The target is a carrier domain-containing protein from Eubacteriales.

Target sequence: MEEKIKKIVQMALEEVNEDADEVIEYGENTALFGKGEGMDSFSFVTLISNIEEQIQEQFGKEVYLVSDQVYEKKYNPFATIGSLEKYIAEQVQEEA

Starting nanobody, numbered sequentially along the chain: EVQLVESGGGLVQAGGSLRLSCVASGIKKNFGWHAWYRQPPGNERDWVATIFLVSKALADSVKGRFTVSRDNAKNTLYLQMNSLEPEDTATYYCWDPSWEIWGQGTLVTVSS

Folding the sequences together gives this model.
């Protein structure tokens, strides 16, 4: 599961990078979306959509990574690629 | 340095309206993720509303009475509060999840 999630994120990031002005290299501690670093909002939404689609295809699960669960949080799970991957794992397990 | 400053709180009669503002400064990159929370006297901070990019969500207790909006040119978040009730009395805070920072709060008191 962890390796599948890493590959999903890596592939989704590569797709977004094809059209991006600023490319974000894959790395666990790489800033993704927060604290003045990372991708713009449009690229982020595209990344999330691609990931959600791959989760459906590879795990057979409908997961909405940006939803009420996130809106009420007092922390940012999308700050780095690593934190995103951990959040994805939690969401996939909860829907299992 | 990113800072959030809320304003627009005050004393209002039940049934009245207020518009709260949250001005962000020091932001170099707008991530489009902003929220309002409130802390009633002696209680924890409760979620009120979130803007995430083009999406908006409000707590059930304020749906139909409150609206949330943002002016990106001014880096300002708004909370329009209508049909206010005494139960809406609280200190209202803006929260920026992207920067993980809170504002200092603005007090809203709704009298019967």
């Amino acid at each position: 599961m962890e390796e599948k999630i890493k590959k999903i994120v890596q592939m989704a990031l590569e797709e977004v990078n094809e059209d991006a002005d600023e490319v974000i290299e894959y790395g666990e501690n790489t800033a993704l979306f927060g604290k003045g670093e990372g991708m713009d909002s449009f690229s982020f939404v595209t990344l999330i959509s691609n990931i959600e689609e791959q989760i459906q295809e590879q795990f057979g699960k409908e997961v909405y990574l940006v939803s009420d669960q996130v809106y009420e949080k007092k922390y940012n799970p999308f700050a780095t690629i690593g934190s995103l991957e951990k959040y994805i794992a939690e969401q996939v397990q909860e829907e299992a | 340095e990113v800072q959030l400053v809320e304003s627009g709180g005050g004393l209002v009669q039940a049934g009245g309206s207020l518009r709260l503002s949250c001005v962000a400064s020091g932001i170099k990159k707008n991530f489009g993720w902003h929220a309002w929370y409130r802390q009633p006297p002696g209680n924890e901070r409760d979620w009120v509303a979130t803007i995430f990019l083009v999406s908006k969500a409000l707590a059930d207790s304020v749906k139909g009475r409150f609206t949330v909006s943002r002016d990106n040119a001014k880096n300002t978040l708004y909370l329009q509060m209508n049909s206010l009730e005494p139960e809406d009395t609280a200190t209202y805070y803006c929260w920026d999840p992207s920067w993980e920072i809170w504002g200092q709060g603005t007090l809203v008191t709704v009298s019967s």

All structures here are computed, and every gain or loss in binding is a prediction rather than a measurement.

## Variant 1: Trp33Phe, Ser98Arg

The nanobody's Trp33, in CDR1, rests against target Val70, Asn76 and Phe78, while Ser98, in CDR3, forms a backbone hydrogen bond with target Lys35. With both replaced, the modelled interface deteriorates sharply, and no reliable pose emerges. Phenylalanine may be too small to fill the tryptophan's place, but either change could be responsible.

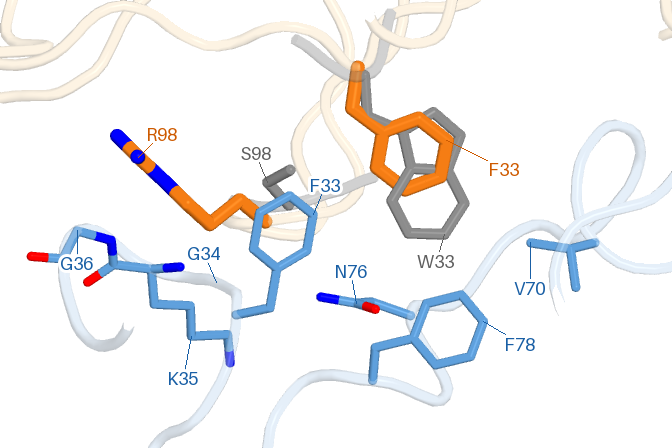
Trp33Phe and Ser98Arg overlaid on the parent's pose near target Lys35, Val70 and Phe78, with old side chains gray, new ones orange and target residues blue. Dashes in these pictures mark polar contacts in a single prediction; the text follows the consensus of the predictions, so the two can differ.

## Variant 2: Asn30Tyr, Trp99Tyr

Asn30 in CDR1 only grazes target Ser41, and Trp99 in CDR3 lies against target Lys35 and Gly36. The pair is predicted to boost binding, so this variant becomes the parent. Both tyrosines keep the old contacts, suggesting that a smaller ring suffices at 99. Elsewhere, framework Tyr37 trades a hydrogen bond to the target's Glu72 backbone for one to Tyr71, and Lys29 and Thr50 lose some contact. These shifts do not clearly explain the gain.

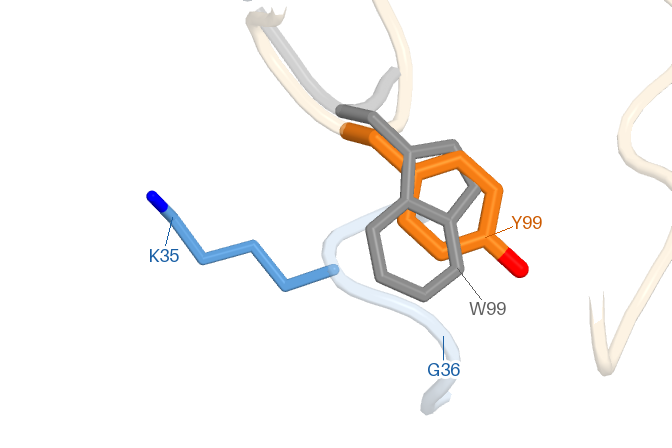
Trp99Tyr beside target Lys35 and Gly36.

## Variant 3: Lys29Trp, Pro97Ile

Lys29 in CDR1 hydrogen-bonds to the backbone of target Gly38, and the backbone of Pro97 in CDR3 bonds to target Asn76. Predicted binding falls steeply, leaving the placement uncertain. Tryptophan removes a flexible positive charge near an acidic target loop, while losing proline may loosen CDR3.

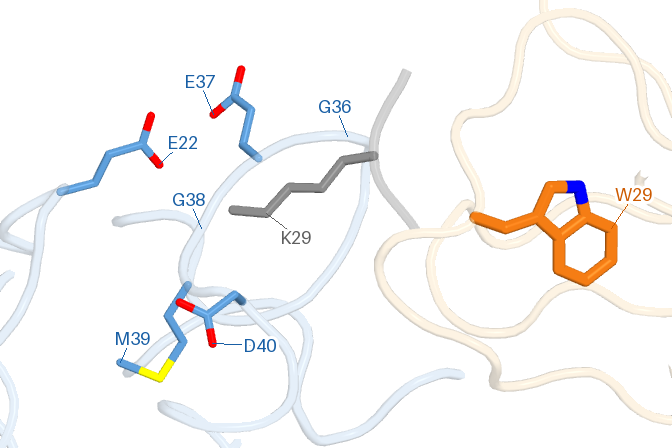
Lys29Trp overlaid on the parent's pose near target Glu22, Glu37 and Gly38.

## Variant 4: Trp33Phe, Pro97Ile

Both Trp33 and Pro97 touch target Asn76, and the tryptophan also reaches Val70 and Phe78. The modelled interface deteriorates badly, with no dependable docking. Shrinking the ring while freeing the loop's backbone may undermine the same patch from two sides.

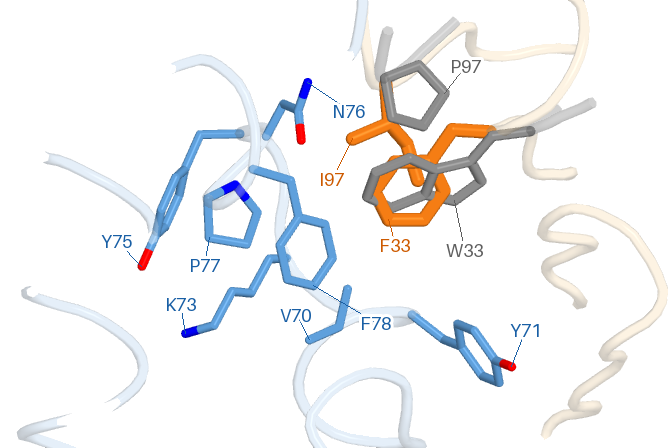
Trp33Phe and Pro97Ile near target Val70, Asn76 and Phe78.

## Variant 5: Trp33Phe, Pro97Ile, Ser98Arg

This variant adds a change at Ser98, the backbone partner of target Lys35, to the previous pair facing Asn76. It too is predicted to diminish binding greatly and has no settled pose. Arginine evidently cannot compensate for the other two changes.

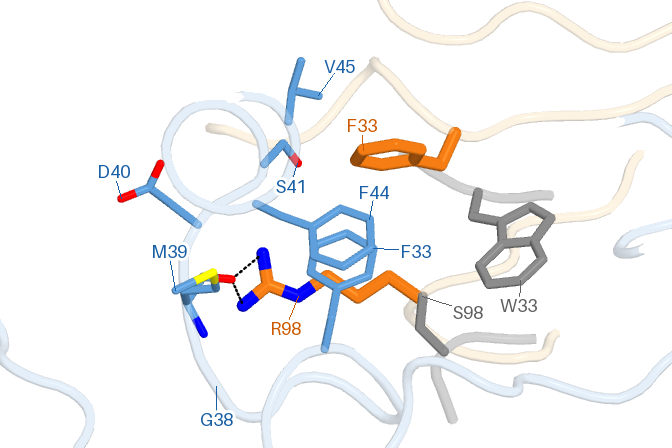
Ser98Arg and Trp33Phe with target Phe33, Met39 and Ser41.

## Variant 6: Phe52Tyr, Ala57Gly

In CDR2, Phe52 nestles among target Phe33, Phe44, Val66 and Tyr71, and Ala57 also touches Tyr71. The modelled interface becomes far worse, and the nanobody cannot be placed with confidence. Tyrosine may push a hydroxyl into a hydrophobic pocket, while glycine removes a methyl contact and adds flexibility.

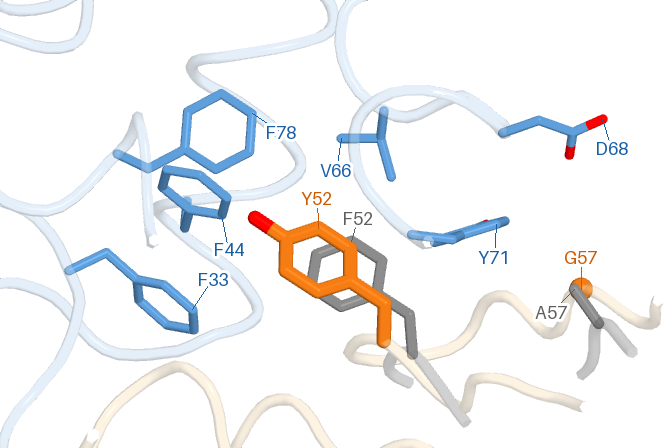
Phe52Tyr and Ala57Gly near target Phe33, Phe44, Val66 and Tyr71.

## Variant 7: Lys29Trp, Trp33Phe, Phe52Glu

These changes affect the bond from Lys29 to target Gly38 and the hydrophobic contacts of Trp33 and Phe52. A large drop in binding is predicted, without a trustworthy pose. Burying glutamate among nonpolar side chains is probably costly, although the other two changes have also appeared in poor variants.

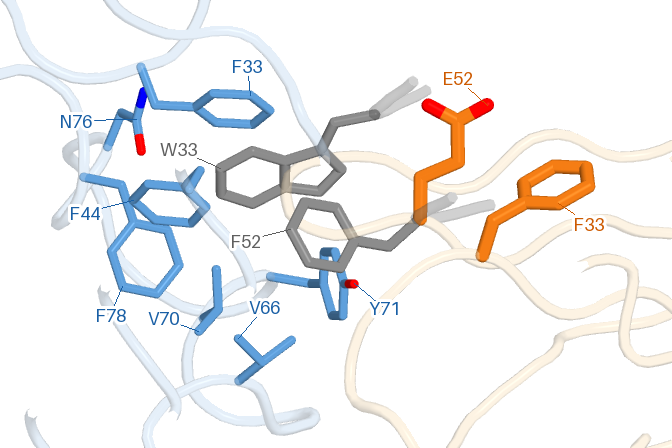
Phe52Glu and Trp33Phe among target Phe44, Val66, Val70 and Phe78.

## Variant 8: Phe52Pro, Ser55Gln, Ala57Leu

Within CDR2, Phe52 and Ala57 both meet target Tyr71, whereas Ser55 has no lasting contact. The modelled interface deteriorates severely and its geometry is unresolved. Proline probably cannot fill the phenylalanine's pocket, and leucine may crowd Tyr71.

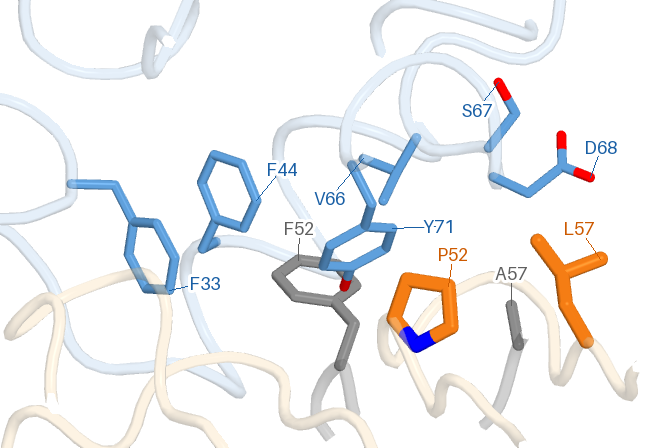
Phe52Pro and Ala57Leu near target Phe44, Val66 and Tyr71.

## Variant 9: Phe31His, Phe52Gln, Glu100Phe

Phe31 in CDR1 covers target Phe33, Gly34, Gly36 and Glu37, and Phe52 occupies its hydrophobic pocket. Glu100 in CDR3 forms a salt bridge with target Lys35 and a hydrogen bond to the Asn76 backbone. Together the changes are predicted to diminish binding markedly, and no clear pose remains. Making two nonpolar residues polar while removing a charge partner plausibly mismatches each site.

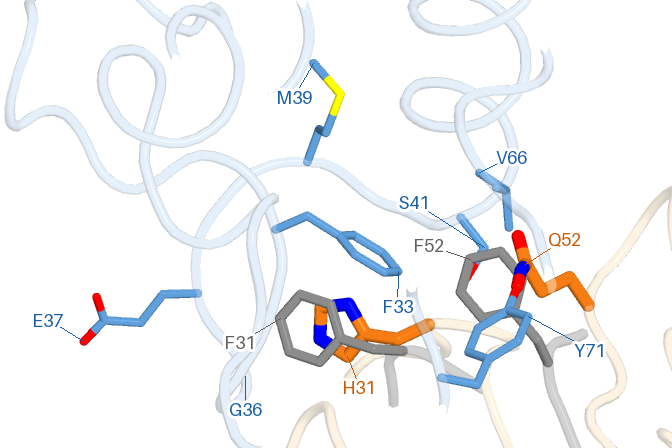
Phe31His and Phe52Gln near target Phe33, Glu37, Val66 and Tyr71.

## Variant 10: Tyr30Asp, Phe52Glu, Tyr99Leu

Tyr30 brushes target Ser41, Phe52 sits by target Phe44 and Val66, and Tyr99 lies along target Lys35 and Gly36. The modelled interface is again much poorer, with no credible arrangement. Two new carboxylates may suit this acidic target badly, especially one entering the nonpolar pocket.

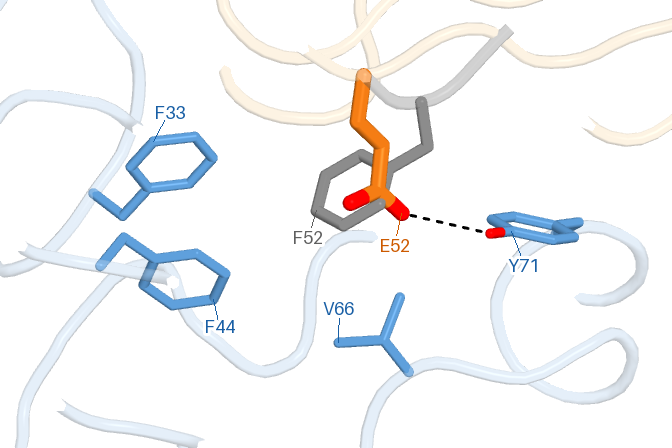
Phe52Glu among target Phe33, Phe44, Val66 and Tyr71.

## Variant 11: Gly32Asp, Ser98Arg

Gly32 in CDR1 makes only glancing contact with target Ser41, and Ser98 bonds to target Lys35 through its backbone. The modelled interface improves, and this variant becomes the parent.

Arg98 keeps that bond, adds a backbone bond with target Gly36, lies against Phe33 and hydrogen-bonds to the backbones of Glu37 and Met39. Asp32 makes only light contact. The nanobody's Tyr30 now engages the target from Glu37 to Met39, while Lys29 and Phe31 give up contacts.

Arginine's long, donor-rich side chain seems well suited to this loop's exposed carbonyls, though its effect is not isolated. Its presence here also points to Trp33Phe as the likelier problem in variant 1.

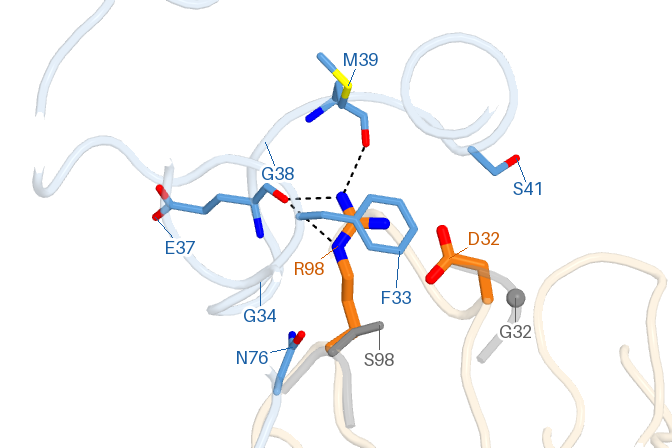
Ser98Arg and Gly32Asp near target Phe33, Glu37, Met39 and Ser41.

## Variant 12: Leu53Met, Arg98His, Tyr99Arg

Leu53 in CDR2 touches target Ser41, Arg98 reaches along the target loop from Phe33 to Met39, and Tyr99 rests on Gly36. These changes are predicted to boost binding and are carried forward in the new parent.

Met53 and Arg99 keep their predecessors' contacts. His98 fits against target Phe33, Gly34, Gly36 and Glu37, hydrogen-bonding to the backbones of the last three, while its own backbone bonds to Lys35 and Asn76. Phe52 gains contact with target Val45, and Glu100 with Tyr75 and the Asn76 backbone, although salt bridges from Lys29 and framework Glu44 disappear. A compact polar ring may fit the loop more snugly than arginine, but the three changes share the credit.

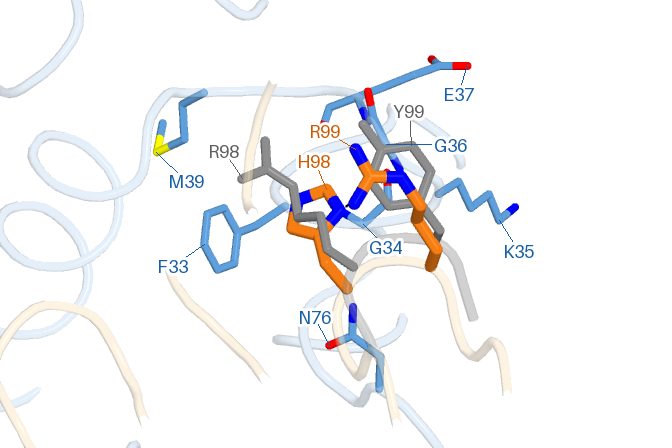
Arg98His and Tyr99Arg beside target Gly34, Lys35, Gly36 and Glu37.

## Variant 13: Tyr30Gly, Pro97Leu, His98Phe

Tyr30 now lies against target Phe33, Gly36, Glu37 and Met39, and bonds to the Gly38 and Met39 backbones. His98 holds the same loop, and Pro97 bonds to target Asn76. Predicted binding drops heavily, with no well-defined complex. Glycine removes the tyrosine's surface and phenylalanine lacks histidine's polar nitrogens, which probably weakens the hold on the loop.

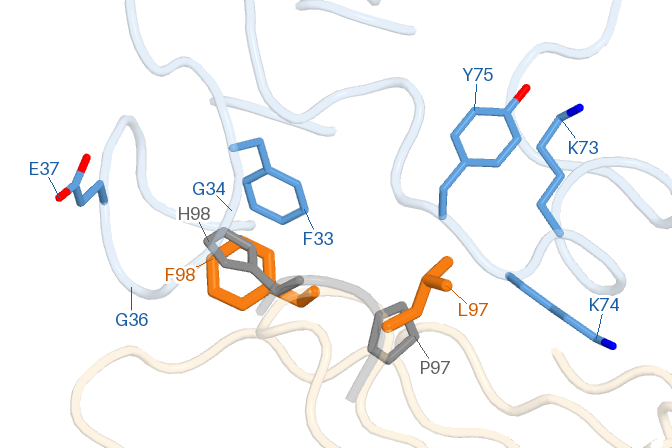
His98Phe and Pro97Leu near target Phe33, Gly34, Glu37 and Lys74.

## Variant 14: Thr50Phe, Glu100Ser

Thr50 in CDR2 abuts target Tyr71, while Glu100 touches target Tyr75 and bonds to the Asn76 backbone. The modelled interface deteriorates greatly, and the pose is unreliable. Phenylalanine may be too bulky beside Tyr71, and serine too short to replace glutamate.

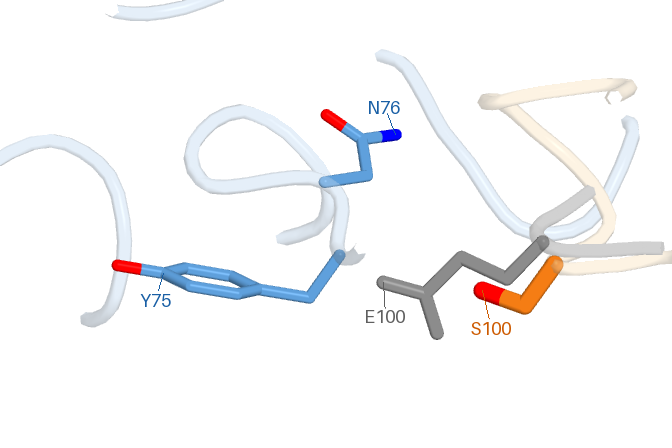
Glu100Ser overlaid on the parent's pose beside target Tyr75 and Asn76.

## Variant 15: Lys29Trp, Thr50Phe, His98Arg

Lys29 now only skims target Gly38, Thr50 meets Tyr71, and His98 bonds along the loop around Gly36. The combination is predicted to diminish binding sharply and yields no convincing pose. Since an earlier parent accommodated Arg98, the two large aromatics are the stronger suspects.

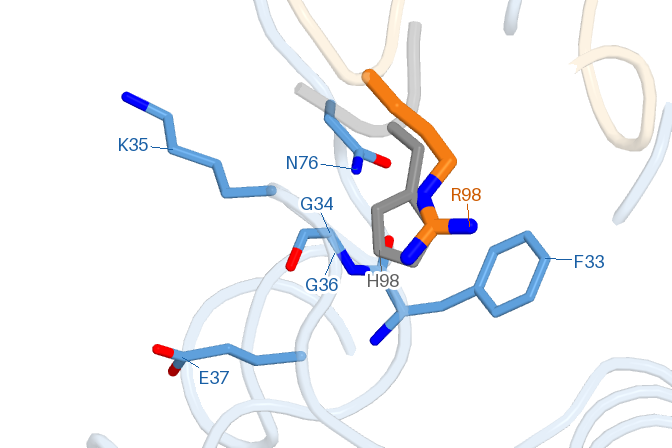
His98Arg near target Phe33, Gly34, Gly36 and Glu37.

## Variant 16: Pro97Ile, His98Arg

Both Pro97 and His98 reach target Asn76 through their backbones, and the histidine also holds the Gly36 loop. The modelled interface suffers badly, leaving the docking in doubt. Arg98 fared well next to proline, so the loss of that backbone constraint may be the main cause.

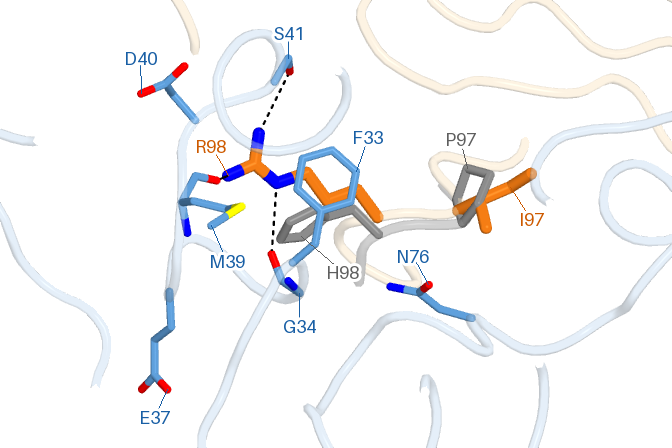
His98Arg and Pro97Ile near target Phe33, Glu37, Met39 and Asn76.

## Variant 17: Thr50Ile, Met53Tyr

Thr50 touches target Tyr71, and Met53 leans on Ser41 in a target helix. Binding is predicted to be far weaker, and no firm placement is found. Both replacements add bulk, perhaps more than these sites allow.

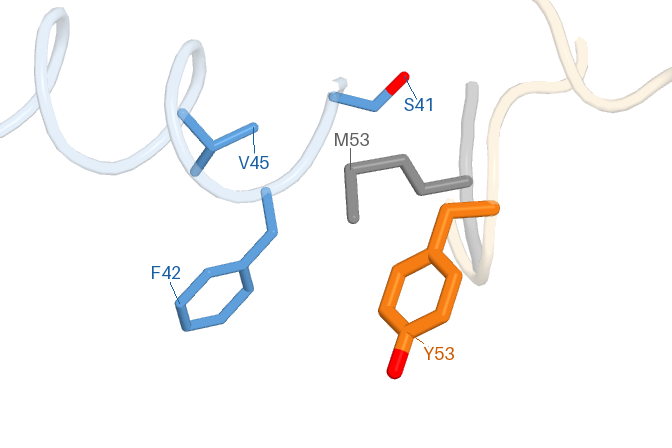
Met53Tyr overlaid on the parent's pose near target Ser41, Phe42 and Val45.

## Variant 18: Tyr30Phe, Asp32Glu, Pro97Tyr

Tyr30 bonds to the backbone of target Gly38 and Met39, Asp32 now hydrogen-bonds to Ser41, and Pro97 to Asn76. The modelled interface deteriorates steeply, though a pose is still obtained.

Phe30 has no stable contact, and Glu32 merely grazes Ser41. Tyr97 keeps the Asn76 bond and gains packing and a hydrogen bond with target Tyr71, but Phe52 loses Tyr71 and His98 loses Asn76. The hydroxyl at 30 and the shorter acid at 32 may both matter, and the new ring seems to displace an existing contact.

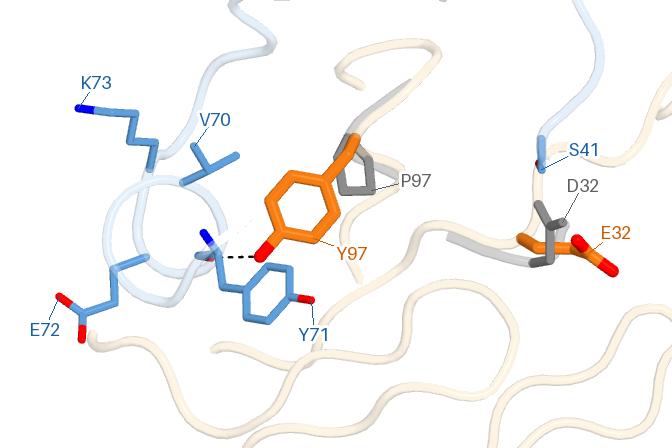
Pro97Tyr and Asp32Glu with target Ser41, Val70 and Tyr71.

## Variant 19: Tyr30Trp, Thr50Ile, Phe52Ala

Tyr30 holds the target loop around Gly38, Thr50 meets Tyr71, and Phe52 sits among target Phe33, Phe44, Val45, Val66 and Tyr71. These changes are predicted to diminish binding drastically, with the pose left undetermined. Alanine would leave the pocket largely empty, and tryptophan lacks the tyrosine's hydroxyl.

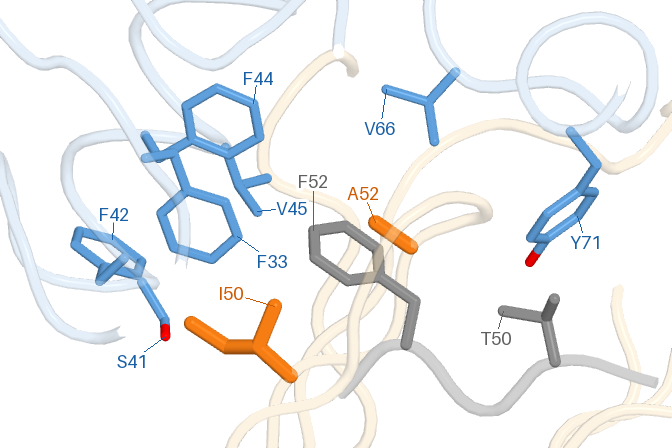
Phe52Ala and Thr50Ile near target Phe33, Phe44, Val45 and Tyr71.

## The resulting design

Variant 12 is the best overall, differing from the start by Asn30Tyr, Gly32Asp, Leu53Met, Ser98His and Trp99Arg. Its predicted binding is far better than the starting nanobody's, and its interface is modelled with moderate confidence.

Final sequence: EVQLVESGGGLVQAGGSLRLSCVASGIKKYFDWHAWYRQPPGNERDWVATIFMVSKALADSVKGRFTVSRDNAKNTLYLQMNSLEPEDTATYYCWDPHREIWGQGTLVTVSS

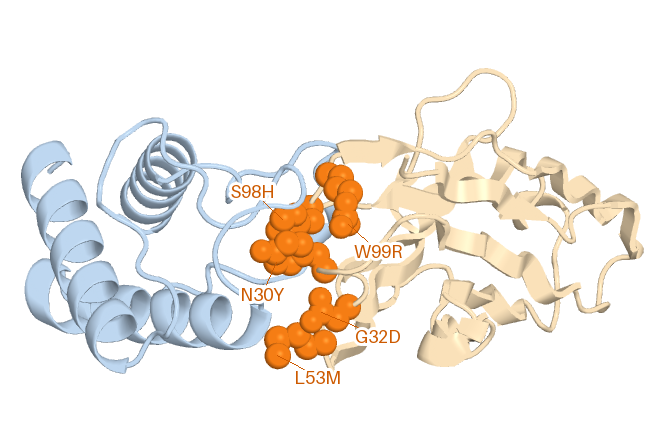
The final complex, with the target pale blue, the nanobody pale orange and the changed side chains as orange spheres.

Along the target's loop from Phe33 to Met39, the predictions favor side chains that both pack and hydrogen-bond to exposed backbone: Tyr30 and His98, with arginine also workable at 98. Asp32 supplies a short polar partner for target Ser41, while position 99 accepts tryptophan, tyrosine or arginine.

On the hydrophobic surface, they favor Phe52 against target Phe44, Val45, Val66 and Tyr71, Trp33 against Phe78, and small Thr50 and Ala57 beside Tyr71. Pro97 and Glu100 hold target Asn76, while Tyr37, Trp47, Trp95 and Trp102 support the stretch from Tyr71 to Lys74.

The predictions argue against polar or smaller residues at 52, a smaller ring at 33, extra bulk at 29 or 50, and replacing Pro97 or Tyr30. Because changes always came in groups, these are patterns across variants rather than isolated effects.